# Mutations in a minibinder against a YopX domain protein

The target was a YopX protein domain-containing protein.

Target sequence: MKLKDFNFRIYDEKFVGCSDKLCKCHQTKFIYGDEAKTRLSELDENAIINLCTNYKDINGKKVYEGDIVKVKAPNYEELVIIDWRDSENKFVALKGKWKYEYNFHETLYGEFDIDKCEYLNTFEVVGNIYENEDLLKE

Starting minibinder sequence: GSSSSSSSSLSRKMQRNRNRFKAHFQYYLAQNGLDPDDEEDQQEFQQLLQQLEKVYERAAKRKQQ

Backbone model:
């Protein structure tokens, strides 16, 4: 199926945090890949759709809208939120308390080091804004 | 009449996600070097859009009771 690389995930709070391991704890709050596509029409209007950037972090994990990403530059590291800008139809990186917008690609990869033939930054998905908002409270 | 209420928050959510899917689909086509006129891809994408629209149509019906 040629459309299999068109990806998004679905977050649904209604599958959140039940104390019973047997019923609600087995259903993830996120639905990915082909399951997201086949079950899209089954969701209610409060479910949230996160587009896939198709970027992979240092561990090979795909980066999605709504992810919290730790960016490691040569002299610093920071947490950014991956978001979507409707007016420009593109992904952006949000930084700091005021969530200023920065270029998505340049933030995650940084500058290219010609001598090492590699980008200066690495990045790792460490959470998302739906489950790990506490990571942003520093 | 009554089914044409397009100014609700449900209509805005649906339109926002519809626009995001369309933009992302164009990115997907370009990134993979795919033919934008491929009928199978277009049909599958239109089916996804219809599924998306169903979510909000059902919600609108529930609000009408």
């Amino acid at each position: 199926m040629k459309l299999k690389d068109f990806n998004f995930r679905i977050y649904d709070e209604k599958f959140v945090g039940c104390s019973d391991k047997l019923c609600k704890c087995h259903q993830t709050k996120f639905i990915y890949g082909d399951e997201a596509k086949t079950r899209l029409s089954e969701l209610d209007e409060n479910a949230i759709i996160n587009l896939c950037t198709n970027y992979k972090d240092i561990n090979g994990k795909k980066v999605y809208e709504g992810d919290i990403v730790k960016v490691k530059a040569p002299n610093y590291e920071e947490l950014v939120i991956i978001d979507w800008r409707d007016s420009e139809n593109k992904f952006v990186a949000l930084k700091g308390k005021w969530k200023y917008e920065y270029n998505f690609h340049e933030t995650l990869y940084g500058e290219f080091d010609i001598d090492k033939c590699e980008y200066l930054n690495t990045f790792e998905v460490v959470g998302n804004i739906y489950e790990n908002e506490d990571l942003l409270k520093e | 009449g009554s089914s044409s209420s397009s100014s609700s928050s449900l209509s805005r959510k649906m339109q926002r996600n519809r626009n995001r899917f369309k933009a992302h689909f164009q990115y997907y086509l370009a990134q993979n070097g795919l033919d934008p006129d491929d009928e199978e891809d277009q049909q599958e994408f239109q089916q996804l859009l219809q599924q998306l629209e169903k979510v909000y149509e059902r919600a609108a019906k529930r609000k009408q009771q």

All structures and effects on binding described here were computed, not measured.

## Trial 1: F45V

Phe45, in the binder's second helix, rested against target Phe6 and was changed to valine. Computed binding fell far below that of the starting design, which remained the reference for comparison. The mutant could not be placed reliably on the target. Valine is hydrophobic but short, and probably could not fill the space left by the ring.

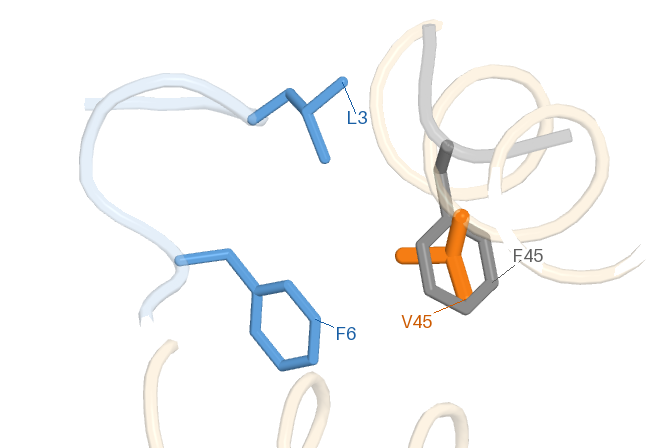
F45V, with the old side chain in gray, the new one in orange, and target Leu3 and Phe6 in blue. The close-ups each come from a single predicted structure, whose polar contacts are dashed; a bond that most other predictions lack is treated as absent in the text.

## Trial 2: F25V

Valine replaced Phe25, a residue of the binder's first helix that touched target Leu3 and Phe6. This mutation was predicted to destabilize the complex severely and was discarded. Again, no trustworthy bound structure emerged. Together, the two trials suggested that the patch around target Phe6 needed bulky nonpolar partners, although valine's modest helix propensity may also have contributed.

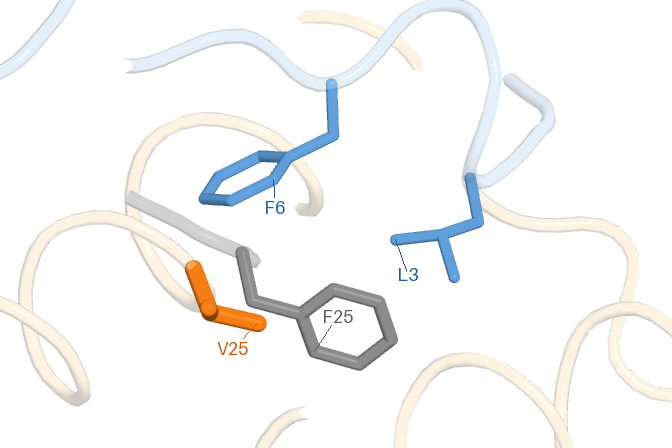
F25V beside target Leu3 and Phe6.

## Trial 3: M14Q

Binder Met14, in the first helix, had no consistent contact with the target and was mutated to glutamine. The variant was expected to be a weaker binder, so the reference stood. Gln14 only grazed target Glu45. Binder Leu52 gained a contact with target Ile49, but binder Leu10, Asn17 and Arg20 lost theirs with target Glu45, Ile49 and Leu51, respectively. The mutation may therefore have acted indirectly, by changing how the first helix sat.

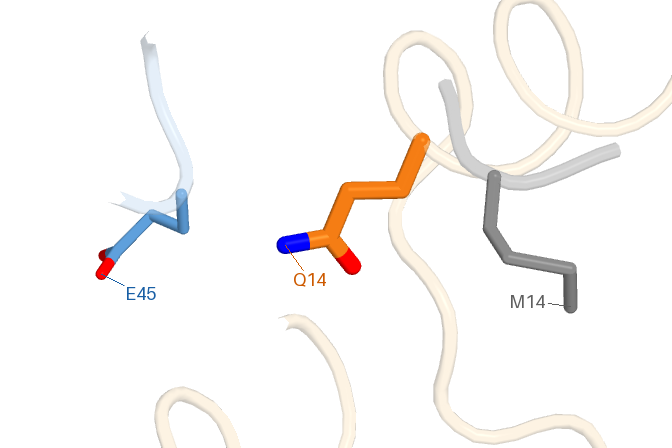
M14Q with target Glu45.

## Trial 4: A59R

Late in the second helix, binder Ala59 lay against target Glu45. Arginine in its place made the design less likely to bind, by the model, and was not kept. Arg59 still touched that glutamate but formed no salt bridge, despite its opposite charge. Binder Arg62 already paired with target Glu45 in the reference, so another long cation may have added mainly crowding and repulsion.

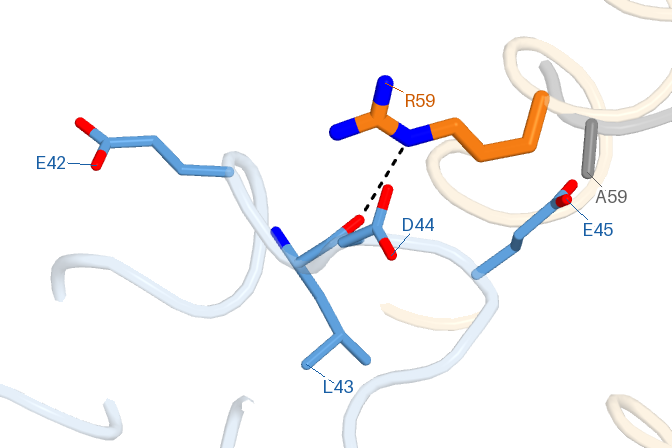
A59R with target Glu42, Leu43, Asp44 and Glu45.

## Trial 5: D38W

Asp38, in the loop between the binder's helices, formed a salt bridge with target Lys2 and was exchanged for tryptophan. Computed binding hardly moved, and the reference was retained. Trp38 found no lasting partner, and binder Glu44 lost contact with target Met1. The salt bridge was apparently worth little, as is common for ion pairs exposed to water.

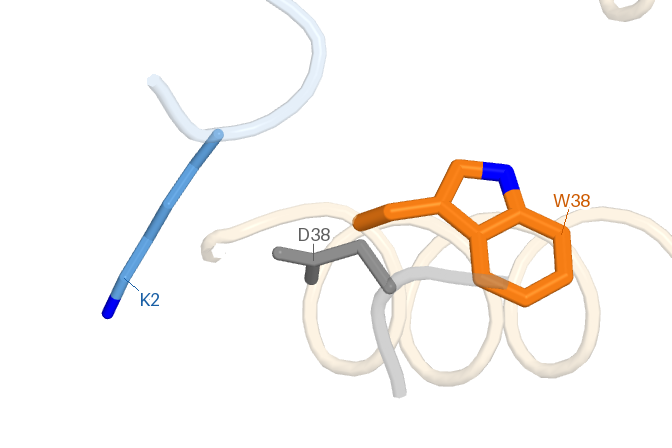
D38W with target Lys2.

## Trial 6: Y28V

Binder Tyr28, in the first helix, hydrogen-bonded to the backbone of target Lys2 and Leu3 and touched target Leu3, Asp5 and Phe6. With valine there, computed binding went up, and this design became the reference.

Val28 kept the contacts with target Asp5 and Phe6 but lacked the hydrogen bonds, and binder Asn17 eased away from target Ile49. These losses did not explain the gain. Possibly the large ring had fitted awkwardly against the target's N-terminal segment, at a cost its hydrogen bonds did not repay.

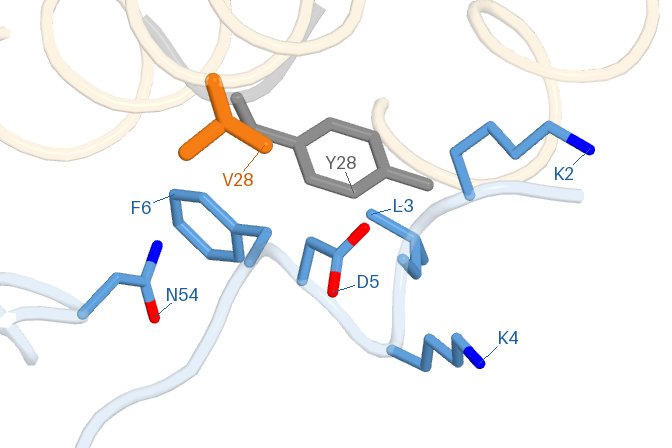
Y28V among target Lys2, Leu3, Lys4, Asp5, Phe6 and Asn54.

## Trial 7: E40K

On the Y28V background, lysine reversed the charge of binder Glu40, a second-helix residue without a regular target partner. The variant was expected to bind about as well as the reference and was set aside. Lys40 also stayed clear of the target, which probably accounted for the tolerance, although binder Lys13 lost a hydrogen bond to the backbone of target Glu45.

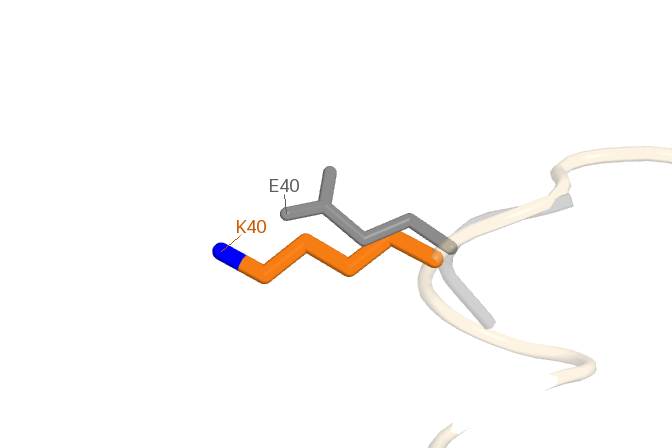
E40K, with no target residue near enough to be shown.

## Trial 8: K54Q

Binder Lys54, which met target Ser41 from the second helix, was changed to glutamine. The predicted stability of the complex stayed much the same, and lysine was retained. Gln54 only brushed the serine, suggesting that neither a close contact nor a positive charge mattered much here.

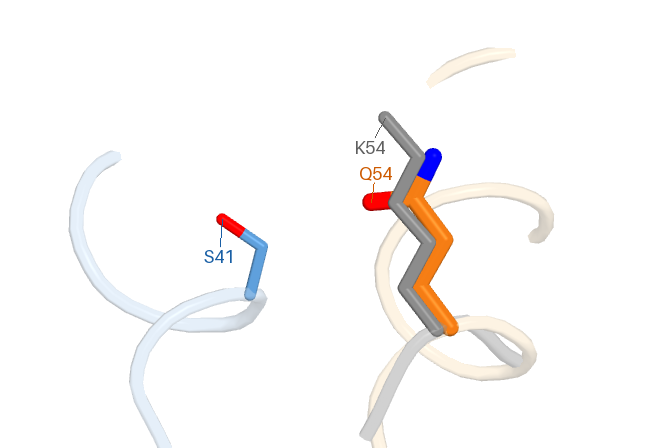
K54Q beside target Ser41.

## Trial 9: R58P

Proline replaced binder Arg58, a second-helix residue hydrogen-bonded to the backbone of target Ser41. The mutation was predicted to destabilize the complex and was dropped. Pro58 made no persistent target contact. Binder Val55 shifted from target Ser41 toward target Leu40 and Leu43, and binder Ala59 parted from target Glu45. Because proline lacks the amide hydrogen used in helical bonding, it probably distorted the helix as well as removing the arginine's interaction.

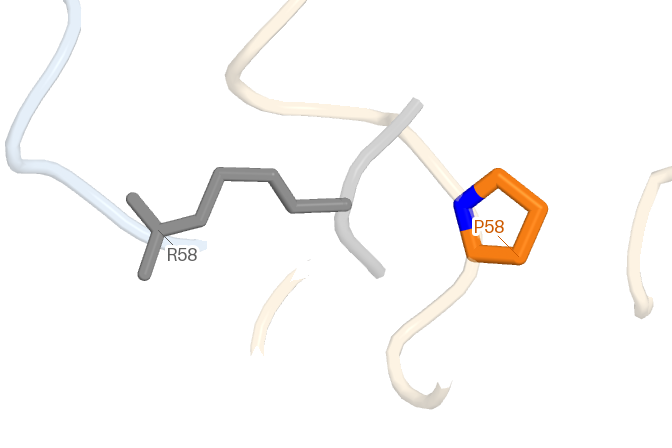
R58P, with the old binder superimposed on the new pose and no target residue close enough to draw.

## Trial 10: Q51T

Binder Gln51, in the second helix, lay against target Leu40 and Ser41 and was shortened to threonine. By the model, binding was about as likely as before, so the reference stood. Thr51 reached both target residues, which may explain the tolerance. Elsewhere, binder Asp41 gained a hydrogen bond to the backbone of target Lys2, while binder Leu48 lost contact with target Lys37.

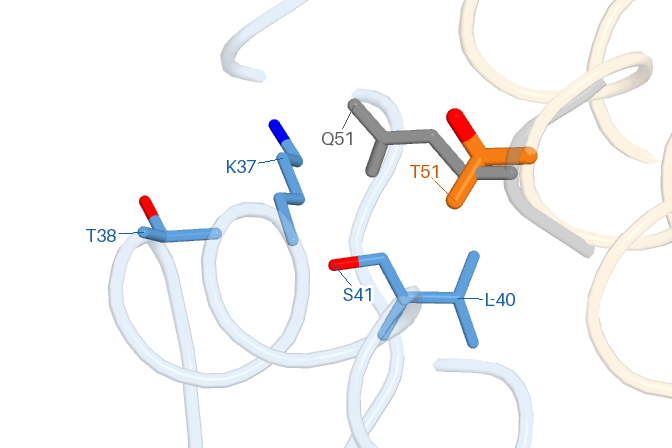
Q51T with target Lys37, Thr38, Leu40 and Ser41.

## Trial 11: V55F

One turn further along, binder Val55 touched target Ser41 and Asp44 and was enlarged to phenylalanine. Computed binding went down, and valine stayed.

The ring kept those contacts and also reached target Leu43 and Glu45, while binder Gln31 gained a hydrogen bond to target Asn54. However, binder Leu10 and Tyr56 separated from target Glu45, and binder Gln51 from target Ser41. The bulky side chain seemed to make its own contacts at the expense of others.

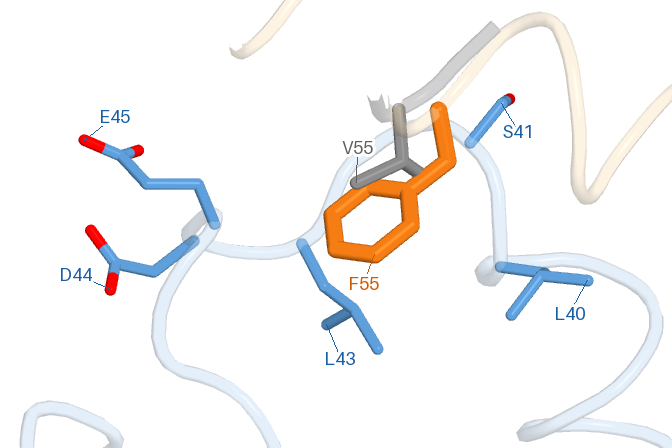
V55F among target Leu40, Ser41, Leu43, Asp44 and Glu45.

## Trial 12: H24Y

Binder His24, in the first helix, touched target Phe6, Leu51 and Phe91 and hydrogen-bonded to the backbone of target Cys52. Its replacement by tyrosine was predicted to stabilize the complex, making H24Y+Y28V the reference.

Tyr24 preserved those interactions, added hydrogen bonds to the backbone of target Asp5 and Asn7, and nestled against target Asn7, Cys52 and Trp84. A larger ring with a hydroxyl tip probably suited a site that combined hydrophobic walls with accessible backbone groups. Other binder residues adjusted too: Phe21 reached target Leu40, Arg20 traded target Trp84 for Asp86, and Lys13 moved its hydrogen bond from the backbone of target Glu45 to target Asn46.

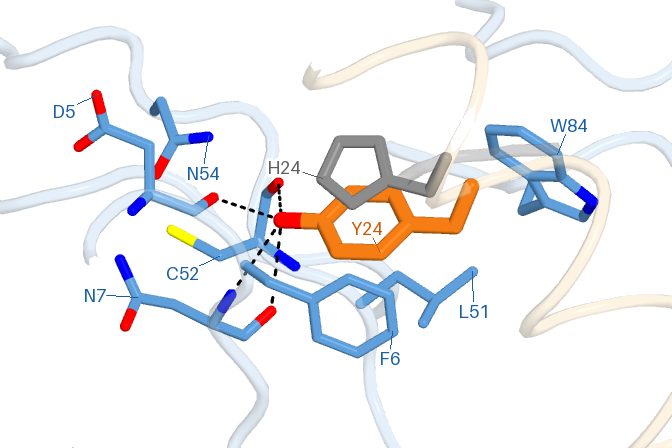
H24Y among target Asp5, Phe6, Asn7, Leu51, Cys52, Asn54 and Trp84.

## Trial 13: A23S

In the double mutant, the adjacent binder residue Ala23 contacted target Trp84 and Asn89. Serine there left computed binding essentially level and was not adopted. Ser23 touched target Asp86 instead, while binder Arg16 and Arg20 lost their interactions with that aspartate. A new hydrogen bond from binder Tyr24 to target Asn54, and a contact between binder Tyr27 and target Trp84, may have compensated.

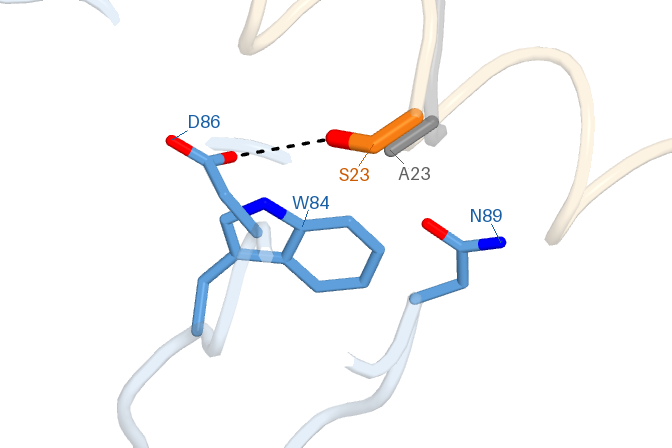
A23S with target Trp84, Asp86 and Asn89.

## Trial 14: E44Q

Binder Glu44, in the second helix, leaned on target Leu3 and hydrogen-bonded to its backbone. The glutamine variant was expected to be neither a clearly stronger nor a clearly weaker binder, and the reference was kept. Gln44 held the contact without the hydrogen bond, which thus appeared dispensable. Binder Tyr27 gained a contact with target Trp84, and binder Val55 lost its contact with target Glu45.

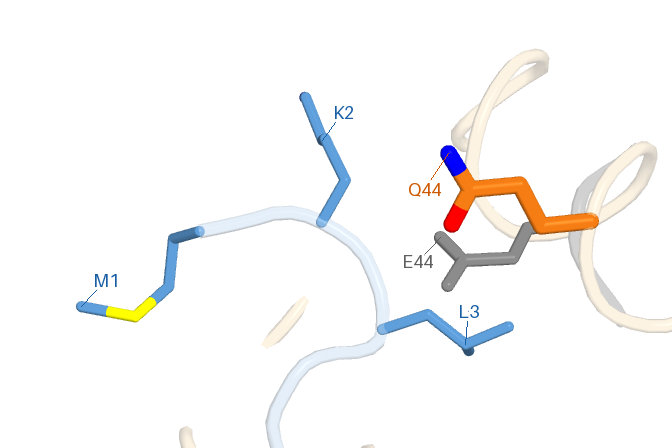
E44Q with target Met1, Lys2 and Leu3.

## Trial 15: N17Q

Binder Asn17, in the first helix, made only glancing contact with target Ile49 and was lengthened to glutamine. Little changed in computed binding, so asparagine stayed. Gln17 remained just as marginal, apparently gaining nothing from its length. Binder Lys13 regained its hydrogen bond to the backbone of target Glu45, while binder Arg16 lost its salt bridge to target Asp86.

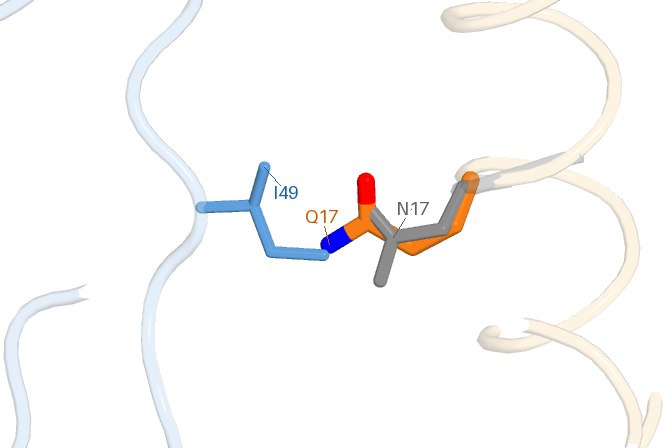
N17Q beside target Ile49.

## Trial 16: E39A

Alanine replaced binder Glu39, which lay early in the second helix without a stable target contact. The mutation was predicted to be roughly neutral and was not carried forward. Ala39 did not engage the target either, and the other contacts were unaltered, as would be expected for a position outside the interface.

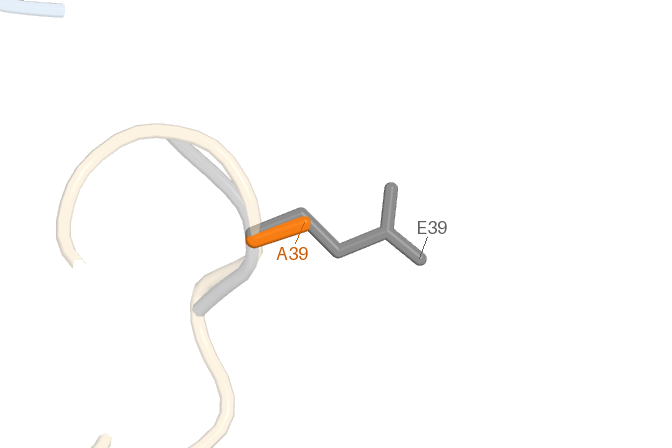
E39A, with no target residue within drawing distance.

## Trial 17: V55A

Binder Val55, which in this reference touched target Ser41, Leu43, Asp44 and Glu45, was trimmed to alanine. The model rated the variant about equally likely to bind, and the reference stood.

Ala55 retained only target Ser41 and Leu43. Binder Tyr56 moved from target Glu45 to Leu43, binder Lys54 left target Ser41, and binder Arg58 lost its hydrogen bond to the backbone of target Leu43. In return, binder Lys13 bonded to the backbone of target Glu45, and binder Arg20 formed a salt bridge with target Asp86. Taken with V55F, this suggested that the site tolerated lost volume better than added bulk.

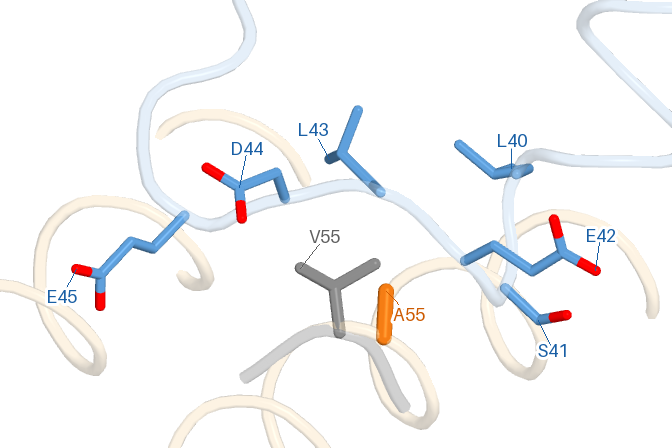
V55A with the target stretch from Leu40 to Glu45.

## Trial 18: Q31L

Binder Gln31, in the first helix, hydrogen-bonded to target Asn54 and the backbone of target Thr53. Changing it to leucine made no appreciable difference to computed binding, and glutamine was kept. Leu31 lay against target Asn54 and Tyr55, binder Tyr24 gained a hydrogen bond to target Asn54, and binder Tyr27 reached target Trp84. These interactions plausibly balanced the lost hydrogen bonds.

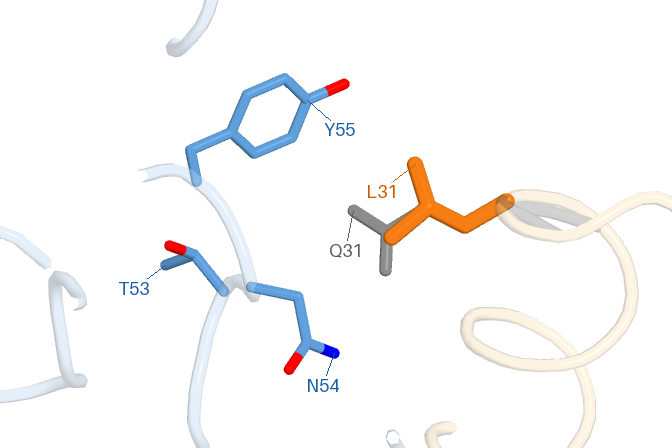
Q31L with target Thr53, Asn54 and Tyr55.

## The resulting design: H24Y+Y28V

The best design overall carried H24Y+Y28V and was expected to be a much stronger binder than the starting sequence. Its interface was modelled with confidence.

Final sequence: GSSSSSSSSLSRKMQRNRNRFKAYFQYVLAQNGLDPDDEEDQQEFQQLLQQLEKVYERAAKRKQQ

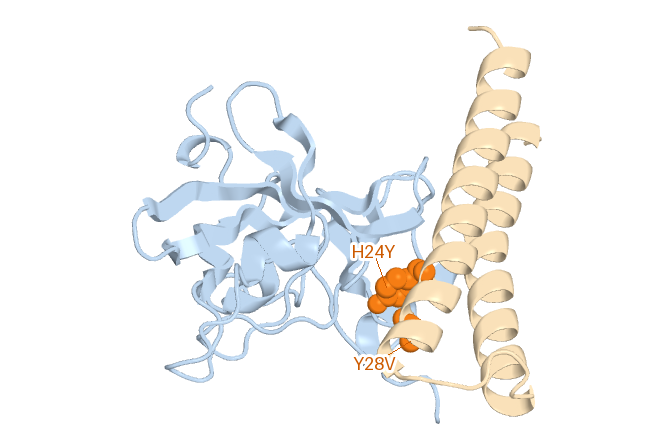
The whole final complex, with the target in pale blue, the binder in pale orange, and the H24Y+Y28V side chains as orange spheres.

## What the predictions favored

The predictions favored a hydrophobic center around target Phe6, built from binder Phe21, Tyr24, Phe25, Val28, Phe45 and Leu48. Positions 25 and 45 did far better with phenylalanine than with valine, whereas position 28 did better with compact valine than with tyrosine. Position 24 preferred tyrosine to histidine, probably because it reached both nonpolar side chains and backbone groups. Binder Phe21 and Leu48 were never mutated, so their roles rested on modelled contacts alone, as did that of binder Arg20, paired with target Glu65.

Along the target stretch from Leu40 to Glu45, the model favored small binder side chains: valine or alanine at 55 and alanine at 59. Between them, arginine at 58 bonded to the target backbone. Binder positions 17, 23, 31, 38, 39, 40, 44, 51 and 54 each tolerated the substitution tried, without a clear predicted gain.

By these predictions, the changes to avoid were shrinking the binder's phenylalanines at 25 or 45, adding bulk at 55 or 59, placing proline in the helix at 58, and exchanging Met14 for polar glutamine, even though that methionine made no consistent contact with the target.